# Side-chain replacements in a minibinder against a peptidase A2 domain

The target is a peptidase A2 domain-containing protein from an Acidobacteriota bacterium.

Target sequence: MNTQLTFTESLVYPDHPAGIVIPVTLAYAGTTIIVDAKIDTGAEVCLFSRQAGERVGLCIEAGEPIRLSTLTGTIDAFGHEVGLHTGNLTFYSTVYFAKHHGLPRNLLGRIGWLRNIKLAVVDYDNTLYLSLY

Starting binder, 90 residues: MKIVRFEFLGKEYRIVIKRLKSGKLVAYLYEEAEPDEYLAQLQYDPSSDENEYRLYLRDEDGVSTLTEFRGNFDIELVLEKIKAQIKANQ

Co-folded model of the target and the binder:
Amino acid sequence: MNTQLTFTESLVYPDHPAGIVIPVTLAYAGTTIIVDAKIDTGAEVCLFSRQAGERVGLCIEAGEPIRLSTLTGTIDAFGHEVGLHTGNLTFYSTVYFAKHHGLPRNLLGRIGWLRNIKLAVVDYDNTLYLSLY
Amino acid sequence: MKIVRFEFLGKEYRIVIKRLKSGKLVAYLYEEAEPDEYLAQLQYDPSSDENEYRLYLRDEDGVSTLTEFRGNFDIELVLEKIKAQIKANQ
Repeated sequence: MNTQLTFTESLVYPDHPAGIVIPVTLAYAGTTIIVDAKIDTGAEVCLFSRQAGERVGLCIEAGEPIRLSTLTGTIDAFGHEVGLHTGNLTFYSTVYFAKHHGLPRNLLGRIGWLRNIKLAVVDYDNTLYLSLY
Repeated sequence: MKIVRFEFLGKEYRIVIKRLKSGKLVAYLYEEAEPDEYLAQLQYDPSSDENEYRLYLRDEDGVSTLTEFRGNFDIELVLEKIKAQIKANQ
């Protein structure tokens, strides 16, 4: 059986040593900001810097606490429901914001992002194809 | 791939420009002292009938603003917008 998928959106991305990094819009209470995030199919959740959360107007610690295990240790973070935009795709998702400053890179993971979309990566042309699921 | 270098306000910058196989153009601005993180991203699709291109400019906190241009691609207009943002971040 041949499988065919249809996509409604495409994004281009740089050649970057950290991986595939794209612009992401966070929206909360009428405020929007744009930050970069690495797509990471190995990450269970989406994780953003404390600064991103503060800039979009969140009280970080008011969110649902979580402790995330990483290869280098643990990260304490807080979950908030926000508007999450990648390209023209928009949905409300619970994403997490690090408790402490210094997060080296924002991540788009499975819950809150990847499970809401169809995704194709054509890396030789630095292009993602996306649509809502 | 093309690289354009310039100095502005005492710092060294490079712009890395790549034309994708699709015909789309992407460009990324780096400060030489911070080579792993781009300060600006430009996207342009010359096959688009919209005749527009987009510039994302990052501030010191990693938060970007988006500027959309209409008209023929003009690198000097892009550079002037970039320089204005660098100055504003001082």

All structures and binding effects described here are computed predictions rather than measurements.

1. How would K18S change the interaction with the target? The binder's Lys18, on strand 2, forms a salt bridge with target Asp15 and a hydrogen bond to Asn126. The predicted interaction stays about the same, so the starting design remains the running best. Serine makes no steady contact, which suggests that the lysine's bonds add little, as is common near solvent.

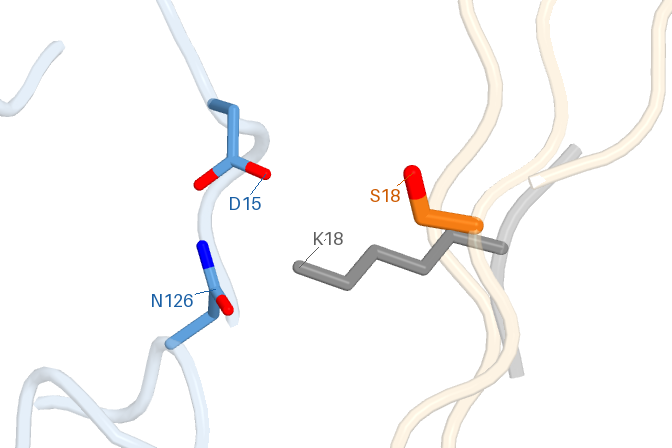
K18S beside target Asp15 and Asn126, with the old side chain in gray, the new one in orange and target residues in blue. In every panel, a dashed line is a polar contact in that particular model; the text goes by what most predictions agree on, which may be fewer bonds.

2. Suppose V63L were present, changing a strand 6 valine that rests against target Ile33 and Arg55. Would this become a poorer binder? Yes, it is predicted to be poorer. The variant cannot be placed reliably on the target. Leucine is also hydrophobic, but its extra length may not fit here.

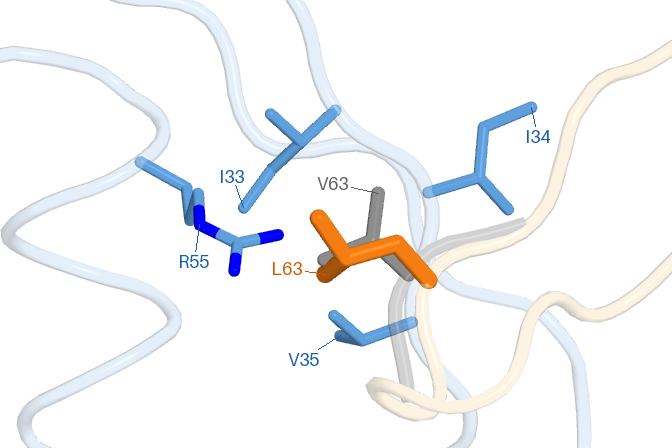
V63L with target Ile33, Ile34, Val35 and Arg55.

3. Would S64V hurt the binder's grip? Ser64, on strand 6, lies against target Ile34, and their backbones share a hydrogen bond. Yes, predicted binding is far weaker. No dependable bound structure emerges. A branched side chain may crowd a spot where the two backbones need to meet.

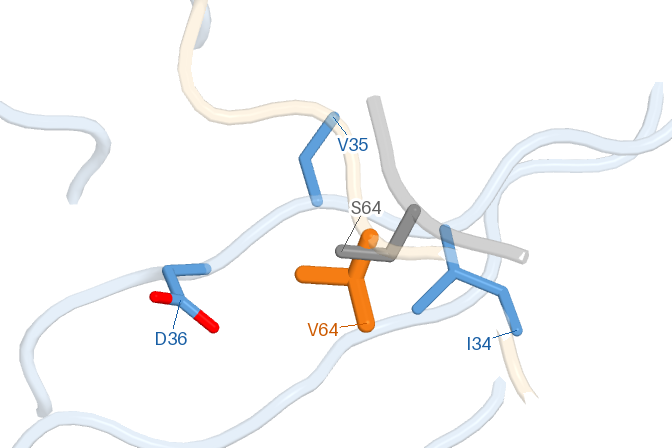
S64V with target Ile34, Val35 and Asp36.

4. Imagine a binder that differs from the running best only by D61E, in a loop where Asp61 forms a salt bridge with target Arg55. How would its affinity compare? Predicted affinity is roughly unchanged. Glutamate keeps the salt bridge, and the loop can probably absorb the added length.

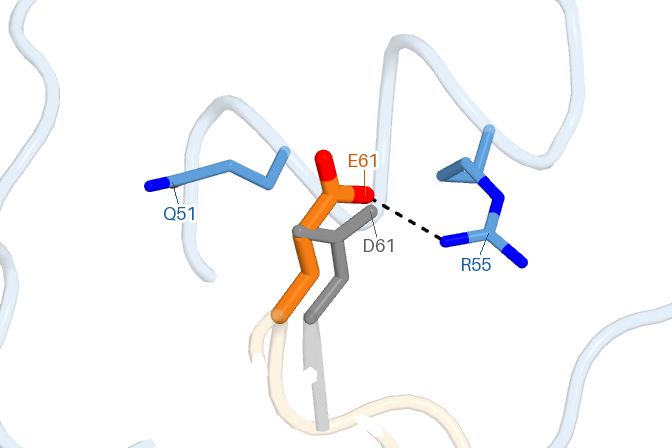
D61E with target Gln51 and Arg55.

5. Is the E12N variant worse at binding than the running best? The binder's Glu12, on strand 2, has no lasting contact with the target. No, the two are predicted to be comparable. Asparagine also stays clear of the target, which probably explains the indifference.

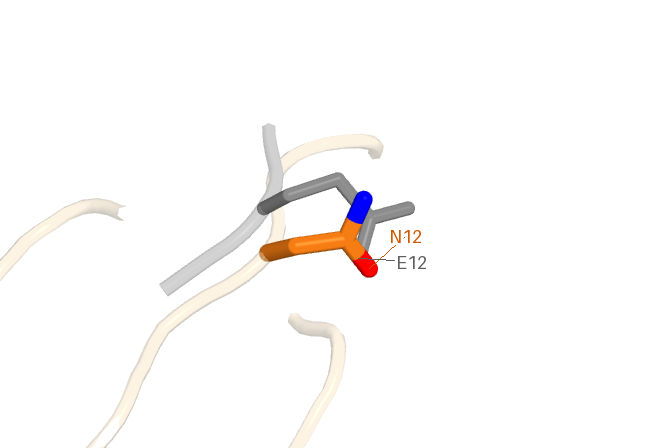
E12N, with no target residue near enough to be drawn.

6. How would V63Q, replacing the valine that sits against target Ile33 and Arg55, change the interaction? It is predicted to weaken it greatly. The binding geometry becomes uncertain. Glutamine is both longer and more polar than valine, a likely mismatch for Ile33 and the hydrocarbon stem of Arg55.

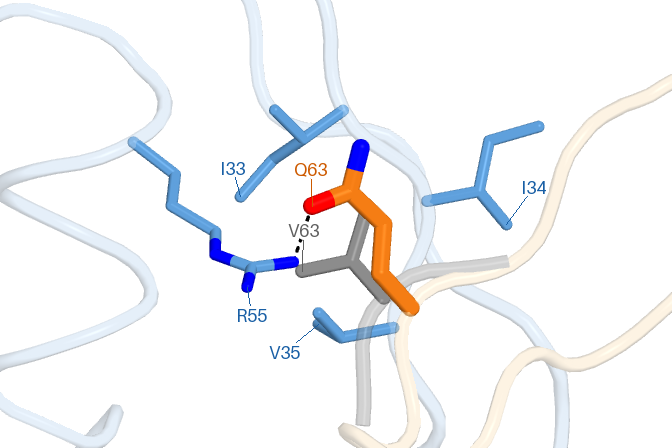
V63Q with target Ile33, Ile34, Val35 and Arg55.

7. Suppose Y56E were present on strand 5, where Tyr56 covers target Pro23 and Ile34. Would this become a poorer binder? Yes, a far poorer one in the prediction. The variant finds no convincing position on the target. Trading a broad ring for a charge probably leaves this nonpolar patch without a suitable partner.

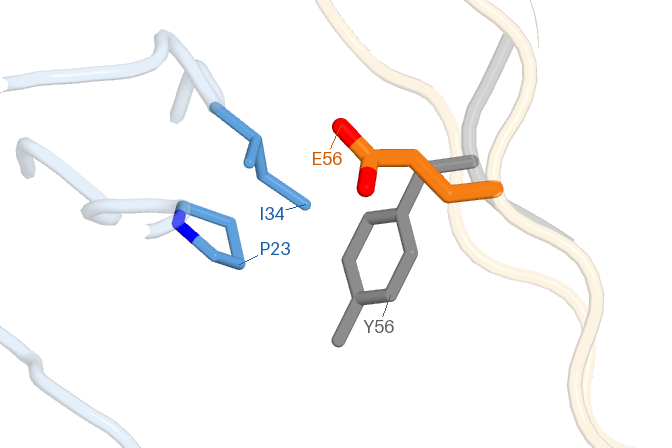
Y56E with target Pro23 and Ile34.

8. Would Q41E hurt the binder's grip? Gln41, on strand 4, only grazes target Val12 and Pro23. No, binding is expected to hold steady. Glutamate brushes the same residues, apparently too lightly for its charge to matter.

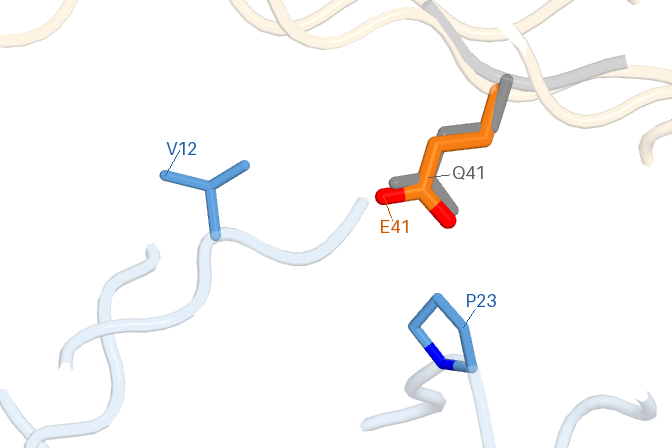
Q41E with target Val12 and Pro23.

9. Imagine a binder that differs only by V63Y, again at the valine touching target Ile33 and Arg55. How would its affinity compare? Predicted affinity is lower. The modelled placement is unreliable here too. Leucine, glutamine and tyrosine all reach farther than valine, so this site seems to prefer a compact side chain.

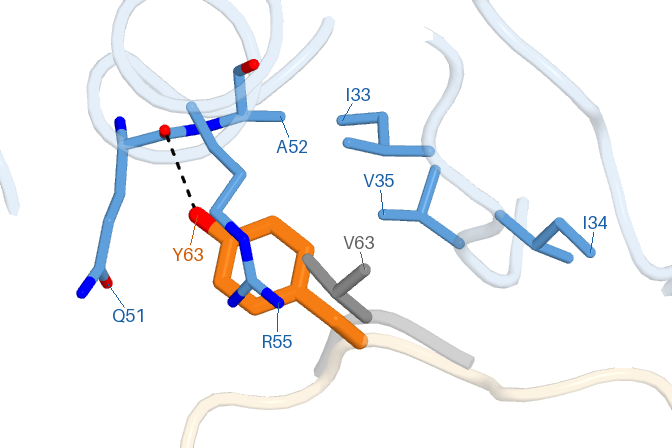
V63Y with target Ile33, Ile34, Val35, Gln51, Ala52 and Arg55.

10. Is the E37K variant worse at binding than the running best? Glu37, in a binder loop, forms a salt bridge with target Arg105. No, it is predicted to be far better, and it becomes the running best. Lys37 makes no steady contact. Elsewhere, binder Tyr28 now packs against target Asp15 and hydrogen-bonds to its backbone, while binder Lys24 loses its hydrogen bond to target Ser10. A positive charge may suit a target face carrying Asp15 and Asp36, but the contacts alone do not explain so large a gain.

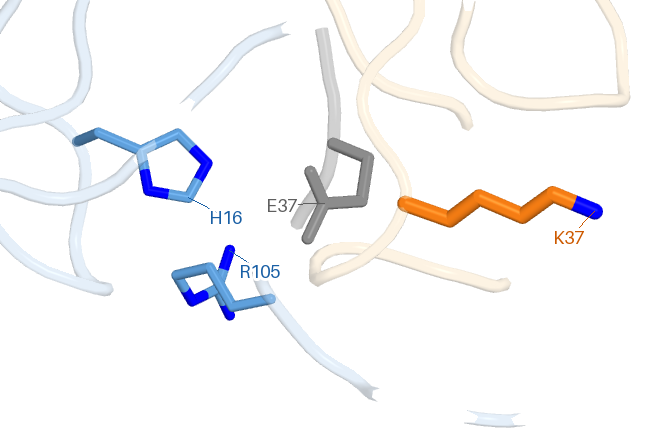
E37K with target His16 and Arg105.

11. How would Y28M change the interaction? Tyr28, on strand 3, lies along the target loop from Pro14 to Pro17 and hydrogen-bonds to the Asp15 backbone. The prediction shows little change, and the E37K design stays the running best. Methionine retains only the Pro14 and His16 contacts. Binder Lys18 also stops packing against target Asn126, and binder Tyr38 against target Val21. Partial nonpolar cover of the loop appears to be enough.

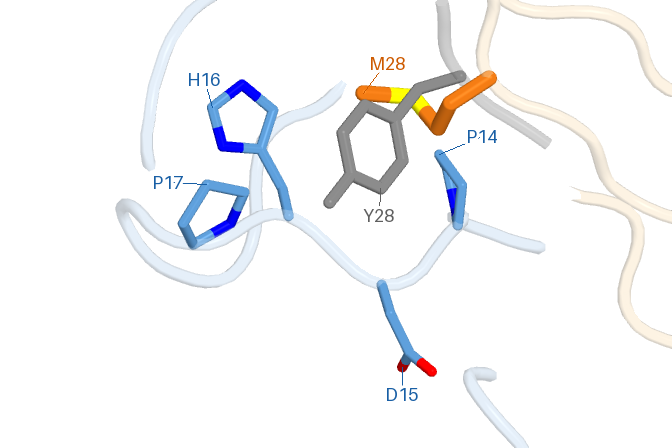
Y28M with target Pro14, Asp15, His16 and Pro17.

12. Suppose S64R were present, at the serine that packs and pairs backbones with target Ile34. Would this become a poorer binder? Yes, it is predicted to be far poorer. Arginine keeps those contacts and adds a salt bridge to target Asp36, but the binder shifts. Its Ser22 gains hydrogen bonds to target Asp125, and its Tyr38 meets target Pro14. Meanwhile, its Val26 leaves target Val12 and Pro14, and its Lys18 loses packing against target Asn126. As with valine, extra bulk at position 64 seems to disturb the fit.

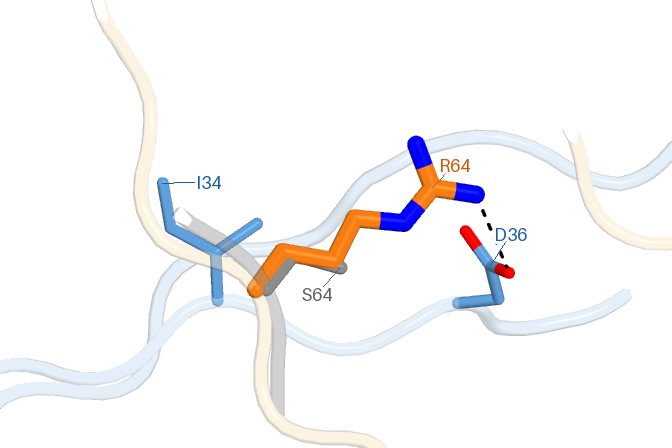
S64R with target Ile34 and Asp36.

13. Would D59E hurt the binder's grip? Asp59, on strand 5, forms a salt bridge with target Arg55. Yes, it is predicted to weaken binding. Glutamate only skims Arg55, and the neighboring salt bridge from binder Arg58 to target Asp36 disappears too. Unlike the loop at position 61, this strand position probably cannot accommodate a longer acid.

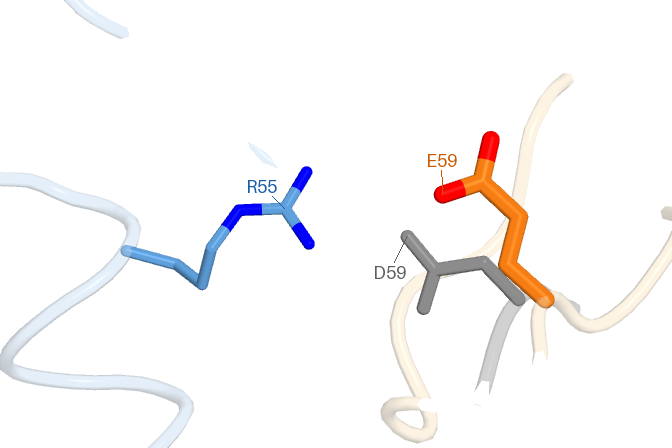
D59E with target Arg55.

14. Imagine a binder that differs from the running best only by Q43L, on strand 4, where Gln43 touches target Val12. How would its affinity compare? Predicted affinity is higher, so Q43L joins E37K in the running best. Leucine reaches both Val12 and Pro23, likely matching their nonpolar surface better than an amide does. Binder Ser22 also gains a hydrogen bond to target Asp125, binder Lys24 packs against that aspartate, and binder Asp45 meets target Val12.

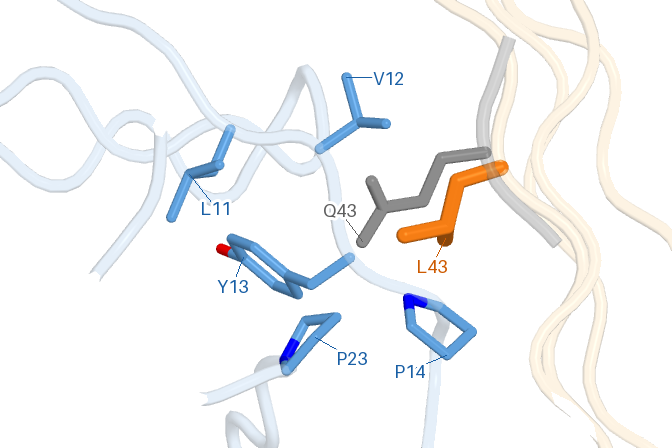
Q43L with target Leu11, Val12, Tyr13, Pro14 and Pro23.

15. Is the K37E variant worse at binding than the running best? It restores the original glutamate in place of a loop lysine with no lasting target contact. Yes, it is predicted to be far worse. The salt bridge to target Arg105 does not return, and binder Tyr28 loses touch with target Pro17. Both directions of the swap favor lysine, which suggests an effect through longer-range charge or loop shape.

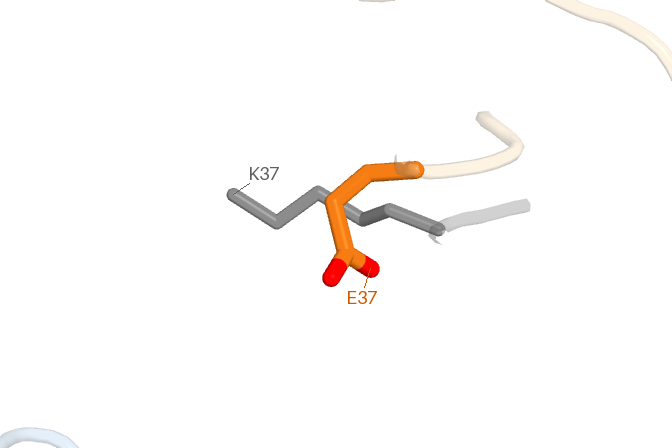
K37E, with no target residue near enough to be drawn.

16. How would E76D change the interaction? Glu76 sits on the binder's helix and makes no steady target contact. Predicted binding is about the same, and the replacement is not kept. Aspartate preserves the charge and likewise stays off the target, so it probably has little to disturb.

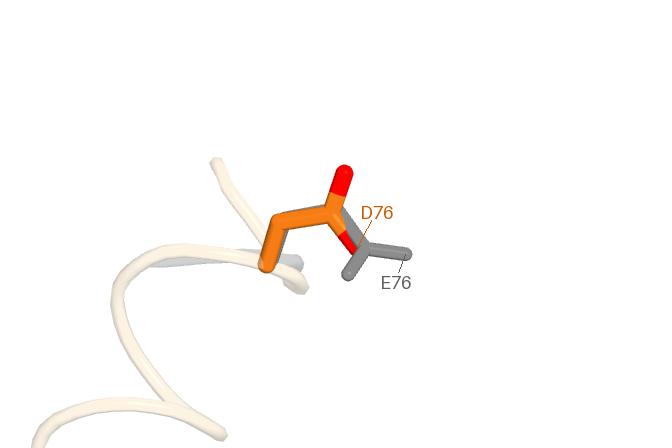
E76D, with no target residue near enough to be drawn.

17. Suppose Y56I were present, replacing the tyrosine that lies over target Pro23 and Ile34. Would this become a poorer binder? Yes, predicted binding falls sharply. No trustworthy bound arrangement is found. Since both isoleucine and glutamate fare badly, the patch probably needs the ring's reach and flat shape, with hydrophobicity alone falling short.

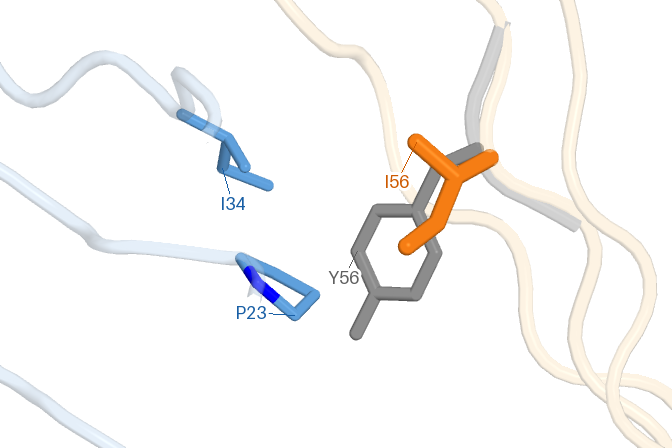
Y56I laid onto the earlier design's pose, with target Pro23 and Ile34.

The best design overall carries E37K/Q43L. It is predicted to bind far better than the starting design, and its interface is modelled with confidence.

Final sequence: MKIVRFEFLGKEYRIVIKRLKSGKLVAYLYEEAEPDKYLAQLLYDPSSDENEYRLYLRDEDGVSTLTEFRGNFDIELVLEKIKAQIKANQ

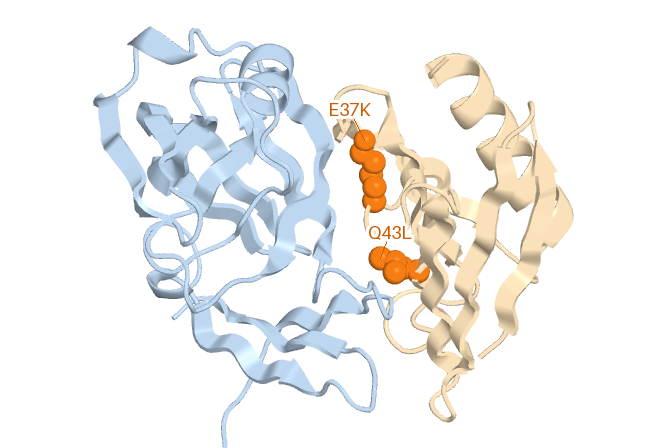
The final complex, with the target in pale blue, the binder in pale orange and the side chains that differ from the start as orange spheres.

The predictions favor a binder that fits closely around the target's Val12, Pro23, Ile33 and Ile34. That means nonpolar leucine at binder position 43, the tyrosine ring at 56, compact valine at 63 and small serine at 64, where the backbones pair. Among charged residues, they favor the short aspartate at 59 facing target Arg55, and lysine over glutamate at 37. There is more freedom at the edges: either acid serves at 61, methionine can stand in at 28, and positions 18 and 41 tolerate the replacements tried.

The changes to avoid are added bulk at 63 or 64, loss of the ring at 56, a longer acid at 59 and a return to glutamate at 37. A salt bridge alone is a poor guide, since predicted binding improves when one is lost at 37 and worsens when one is gained at 64.